Researcher: The target is a nonstructural protein from unclassified Microviridae, possibly just one domain of it.

Its sequence is: MIYKIYSIFDAKVEAYLAPIFLRSHGEAIRSFEGAALDEKSQFHRNAEDYTLFHLGEFDDSTALFQMEMIPVPLAKAHEVLARQASAA

The starting binder is a nanobody: QVQLQESGGGLVQAGDSLRLSCTTSGSTFIIYATGWFRQAPGEEREFGASITRDGITEYADSVKGRFTISRDNAKNTVYLQMNSLKAEDTAVYYCAALIGFGTSKEEAYDYWGQGTQVTVSS

Predicted starting complex, target first:
Amino acid sequence: MIYKIYSIFDAKVEAYLAPIFLRSHGEAIRSFEGAALDEKSQFHRNAEDYTLFHLGEFDDSTALFQMEMIPVPLAKAHEVLARQASAA
Amino acid sequence: QVQLQESGGGLVQAGDSLRLSCTTSGSTFIIYATGWFRQAPGEEREFGASITRDGITEYADSVKGRFTISRDNAKNTVYLQMNSLKAEDTAVYYCAALIGFGTSKEEAYDYWGQGTQVTVSS
């Protein structure tokens, strides 16, 4: 099975959080947007610090990774909040 | 596939402590966070605590300061240490695994245990 690999960059710490494994960019973006809109989450409270990235793929049948040359940005938490505020 | 099994529930007196365990199996590398939720009789299930793979913890206000969530990665086990238990802590406690984000929202959790009863008598 092929998993897509994602992580969140924390600009305050200048580091990526532990990677997660999902099936599509759409799933990753929806999950990240839900977290950013959750008032109790760090992605809401400190939204300016967090960006979602695609890192690559992992095939669990071969143990092989196929990684992006550099992380590819997908969404920023503060932009999610800004869109929600405009839609209201 | 991920499977979760809770243990450590039971009957205790108010003021006592109890430690719950949540053991995970299967494709555990996909788990980003493990959370504890609870459901009292006649109430909706509510968030208690969560811990991410990075060790970031989150607590509901009702348990903050009394409950501590921790993880032993070598055992694929997450613990909920519950101190200073009160009658209102009586509930079925569920552990759940999150493969995405949104650690305090029950609808974001993908895999659930069957629950363990905790009863606190006064």

Where do they meet?

Modeller: The site spans target strand residues, including Y3 and I20 to L22, a helix around S31, and loops bearing A18 and D38. All structures and binding changes here are computed rather than measured, with each outcome reflecting how a structure prediction model rates that variant's interface. Numbering is sequential along each chain, not by antibody convention.

Researcher: What does the first step, G100->F in the binder's CDR3, do?

Modeller: G100 only grazes target I20, L22 and S31. The mutation gives a predicted loss of binding. The nanobody can no longer be placed reliably, perhaps because there is too little room for a ring.

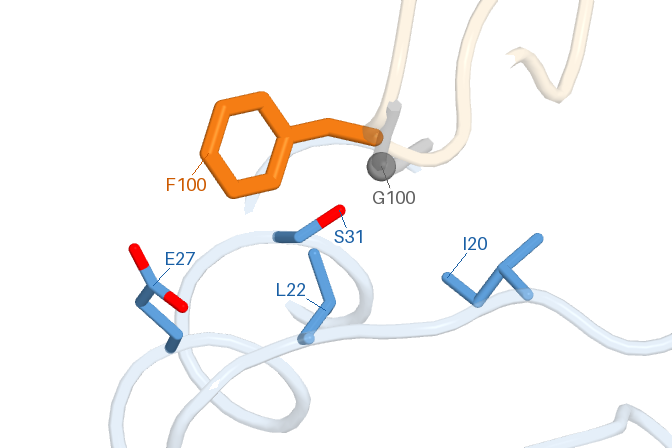
G100->F beside target I20, L22, E27 and S31, with the old residue gray, the new one orange and target residues blue. Dashes in these pictures mark polar contacts in a single prediction; the text follows the consensus of the predictions, so the two can differ.

Researcher: And Y32->D + R53->H?

Modeller: Y32 in CDR1 rests on target I20, while R53 in CDR2 touches target A18 and hydrogen-bonds to the P19 backbone. The pair brings a predicted loss. No dependable pose emerges, and the two effects cannot be separated.

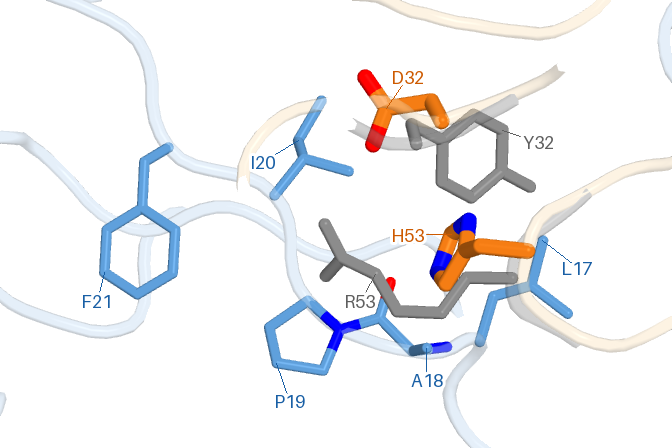
Y32->D + R53->H with target residues L17 through F21.

Researcher: What about F29->I in CDR1?

Modeller: F29 lies against the target's aromatic Y3, F21 and F58. A loss is predicted. The binder's placement becomes uncertain, suggesting that a branched hydrophobic side chain cannot stand in for a flat ring here.

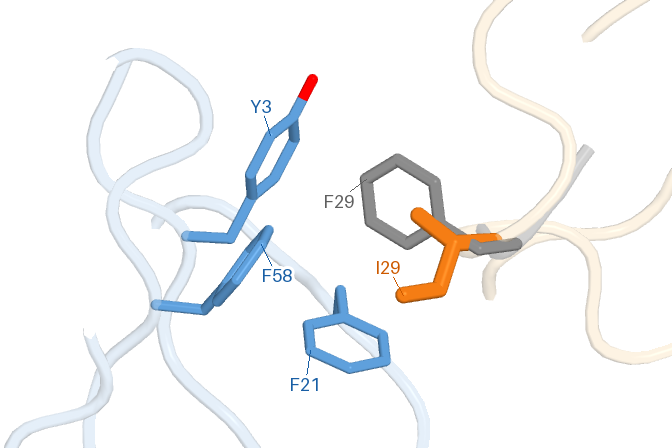
F29->I near target Y3, F21 and F58.

Researcher: How does Y32->R + F101->V fare?

Modeller: Y32 touches target I20. F101, in CDR3, sits in a pocket of target I8, I20, S31, F32 and L52, its backbone hydrogen-bonded to S31. The result is a predicted loss, without a trustworthy pose. Valine may underfill the pocket, though the arginine could also be responsible.

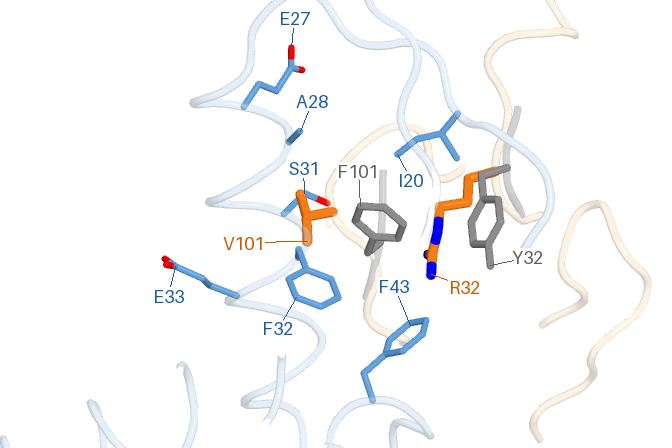
Y32->R + F101->V overlaid on the baseline pose, near target I20, A28, S31 and F32.

Researcher: And F29->S + R53->L?

Modeller: F29 covers the target's aromatic patch, and R53 meets target A18 and P19. This comes out as a predicted loss, with no convincing arrangement of the complex. Removing the ring plausibly contributes, given the isoleucine result, but leucine also cannot make arginine's side-chain hydrogen bonds. The starting design remains the baseline.

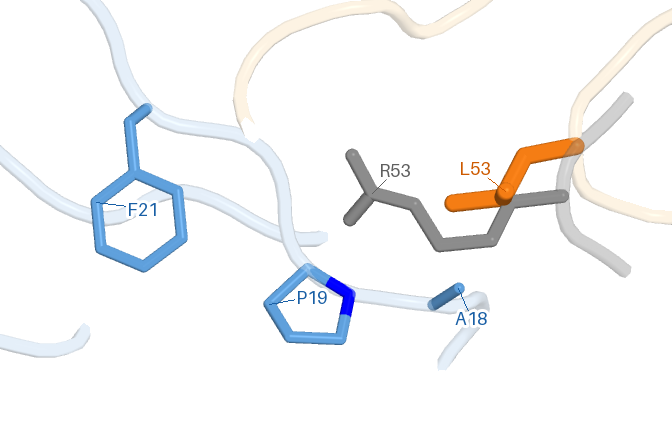
R53->L beside target A18, P19 and F21.

Researcher: What happens with I99->R + G100->A in CDR3?

Modeller: I99 leans on target L22, which G100 only brushes. The pair yields a predicted gain and becomes the baseline. R99 keeps the L22 contact and adds a salt bridge to target E27, while A100 settles against L22. Both charge pairing and a small added methyl may help, but neither is isolated here.

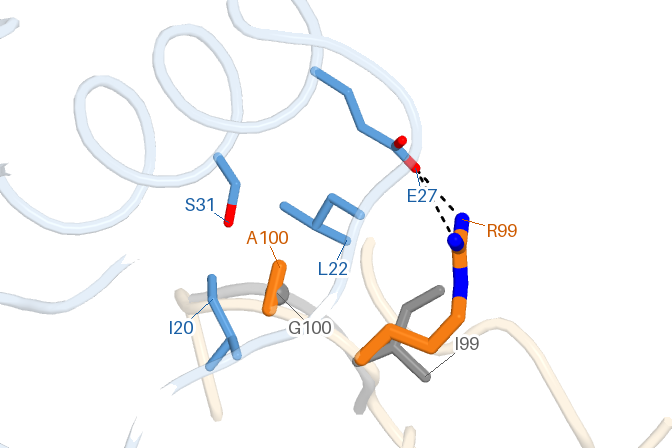
I99->R + G100->A with target I20, L22, E27 and S31.

Researcher: What does reversing that charge, R99->E, do?

Modeller: R99 touches target L22 and pairs with E27. Predicted binding is essentially unchanged, so R99 stays. E99 sits near the like-charged E27 but forms a salt bridge with target R23, which may compensate. This region seems to offer a partner for either charge.

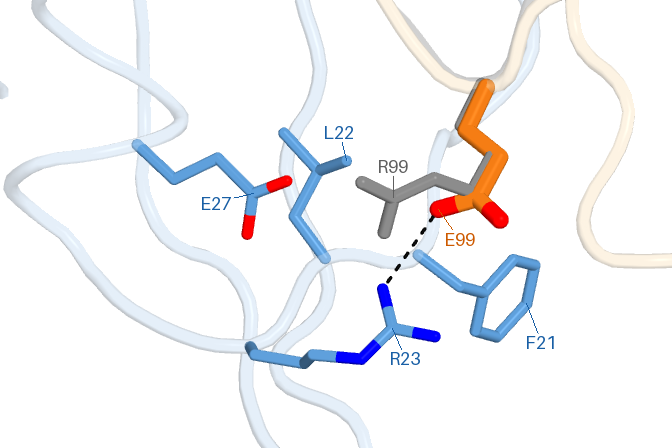
R99->E among target F21, L22, R23 and E27.

Researcher: How about D54->F in CDR2?

Modeller: D54 nestles against target L17 and A18 and hydrogen-bonds to the A18 backbone. Replacing it causes a predicted loss. F54 retains only the A18 packing, and binder R53 loses its own contact with A18. The ring probably cannot make up for the missing hydrogen bond.

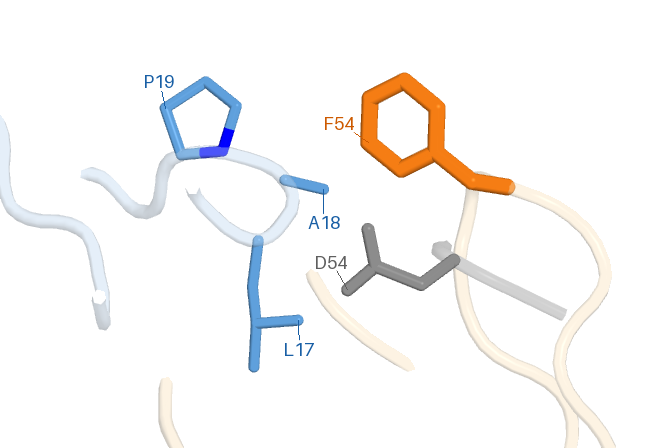
D54->F beside target L17, A18 and P19.

Researcher: And Y32->H + E58->A?

Modeller: In this baseline Y32 touches target A18 and I20, and CDR2's E58 lies near the similarly charged target D38. The prediction stays about level, and neither mutation is kept. H32 preserves tyrosine's contacts, and A58 grazes target K40. Binder F47 gains contact with target K40, binder I56 with target L17, and binder T103 hydrogen-bonds to target D38. These additions don't explain the flat result.

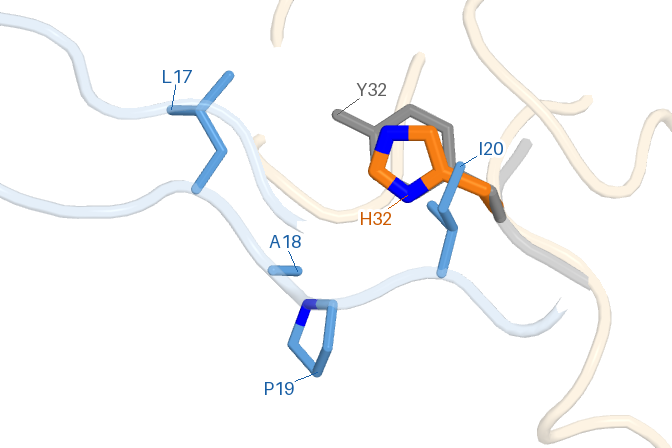
Y32->H with target L17, A18, P19 and I20.

Researcher: What does D54->R do?

Modeller: D54 holds the target's L17 and A18 loop through packing and its hydrogen bond. Arginine produces a predicted loss. R54 merely touches A18, binder R53 loses A18, and binder F101 trades its packing against target S31 and F32 for S7. Like phenylalanine, arginine lacks a side-chain hydrogen-bond acceptor, which this loop may need.

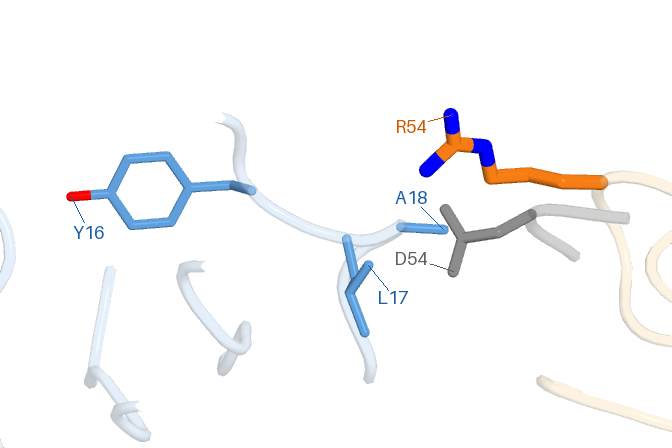
D54->R near target Y16, L17 and A18.

Researcher: What about G102->E in CDR3?

Modeller: G102 makes only glancing contact with target A35. This step is a predicted gain, and E102 joins the baseline. It lies along target S31, G34 and A35. No salt bridge appears, so the benefit probably comes from covering helix surface that glycine leaves bare.

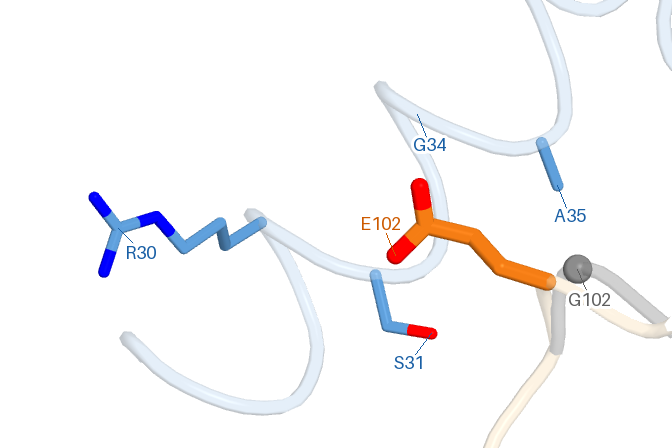
G102->E with target R30, S31, G34 and A35.

Researcher: And I30->Y + R99->N?

Modeller: I30 in CDR1 touches target Y3, and R99 engages target L22 and E27. A large loss is predicted, and the binder has no reliable placement. Tyrosine might crowd Y3, and neutral asparagine cannot form the salt bridge available to either arginine or glutamate. Either mutation could dominate.

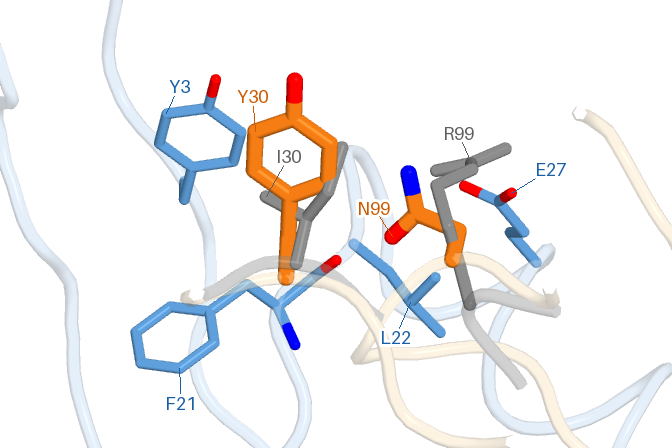
I30->Y + R99->N overlaid on the baseline pose, with target Y3, F21, L22 and E27.

Researcher: How does F101->A fare?

Modeller: F101 occupies the pocket between the target's strands and helix. Alanine brings a large predicted loss. No credible pose remains, and since this mutation comes alone, it suggests that the ring is a main hydrophobic anchor.

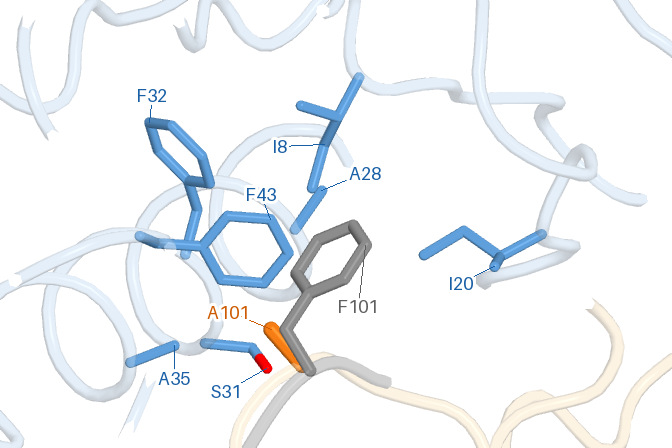
F101->A overlaid on the baseline pose, near target I8, I20, S31 and F32.

Researcher: And F101->W?

Modeller: F101 contacts target I8, I20, S31, F32 and L52. Tryptophan gives a large predicted gain and enters the baseline. W101 keeps those contacts and the backbone hydrogen bond to S31, and also reaches target Y6, A28 and F43. The larger ring likely fills the pocket more completely, outweighing the loss of binder R53's hydrogen bond to target P19.

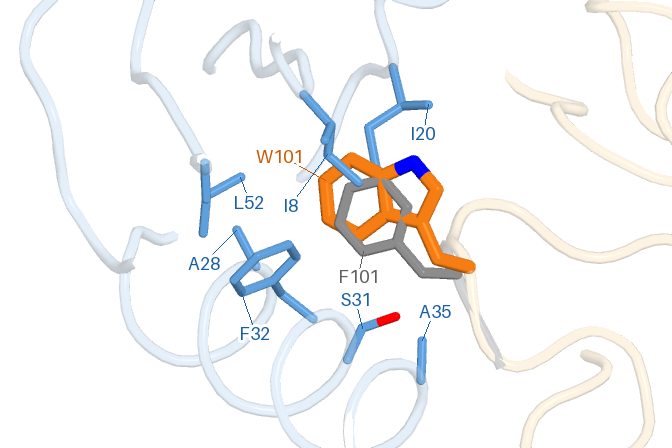
F101->W among target I8, I20, A28, S31, F32 and L52.

Researcher: What comes of E58->Q?

Modeller: E58 places a negative charge near target D38. There is no appreciable predicted change, so the baseline stands. Q58 just skims target D38 and K40. As the step containing alanine also suggests, any repulsion here probably costs little.

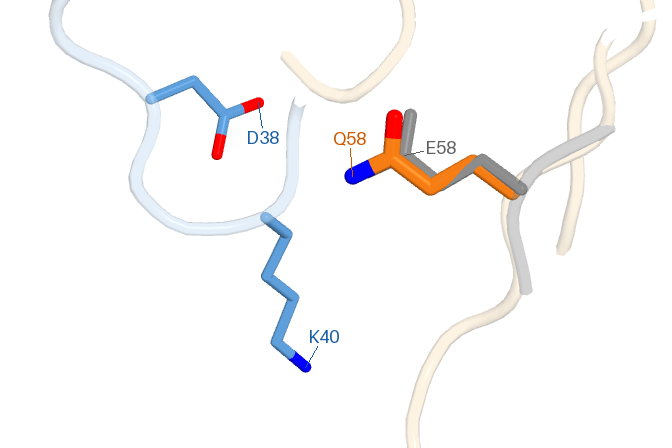
E58->Q beside target D38 and K40.

Researcher: What about F29->Y?

Modeller: F29 rests against target Y3, F21 and F58. Predicted binding holds roughly steady, and F29 stays. Y29 keeps F21 and F58 but loses Y3. Given the isoleucine result, an aromatic ring appears to matter more than that particular contact.

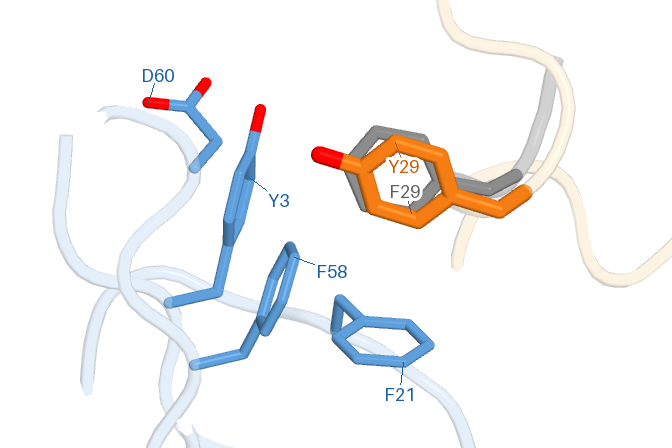
F29->Y near target Y3, F21, F58 and D60.

Researcher: And E102->D?

Modeller: E102 stretches across target S31, G34 and A35. Shortening it leads to a predicted loss. D102 touches and hydrogen-bonds to S31 but gives up G34 and A35. The charge is the same, so reach is the likely difference.

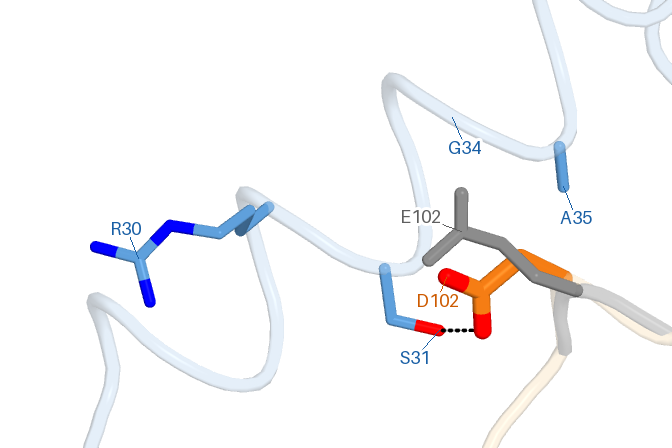
E102->D with target R30, S31, G34 and A35.

Researcher: Which design is best overall?

Modeller: The one carrying I99->R + G100->A + F101->W + G102->E, all in CDR3. It shows a large predicted gain over the start, with a confidently modelled interface.

Its sequence is: QVQLQESGGGLVQAGDSLRLSCTTSGSTFIIYATGWFRQAPGEEREFGASITRDGITEYADSVKGRFTISRDNAKNTVYLQMNSLKAEDTAVYYCAALRAWETSKEEAYDYWGQGTQVTVSS

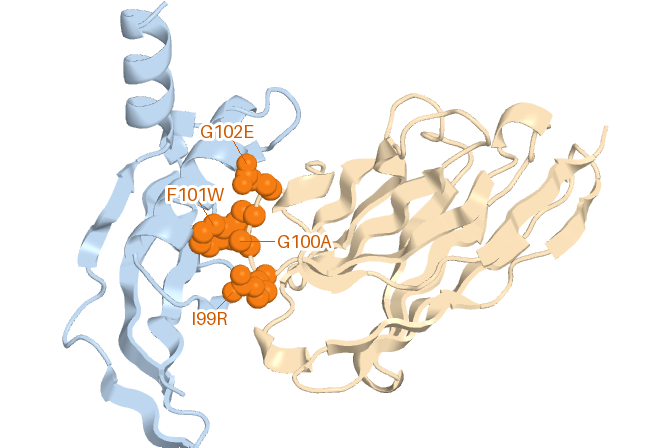
The whole final complex, with the target pale blue, the binder pale orange and side chains that differ from the start as orange spheres.

Researcher: What does this target want from a binder?

Modeller: Above all, the predictions favor a large aromatic at binder position 101, with tryptophan the best tried for the target's hydrophobic pocket. Around it, they favor glutamate's reach along the helix at 102, a small residue at 100, and a charged one at 99 that can pair with target E27 or R23.

Outside CDR3, they favor an aromatic at 29 against target F21 and F58, and aspartate at 54 for the target's A18 backbone. Position 58 appears tolerant. Binder S104 hydrogen-bonds to target D38 and framework D61 pairs with target K40, but neither is tested.

They argue against shrinking 101, shortening 102, putting a bulky ring at 100, removing the ring at 29, or replacing the acceptor at 54 with a large hydrophobic or positive side chain.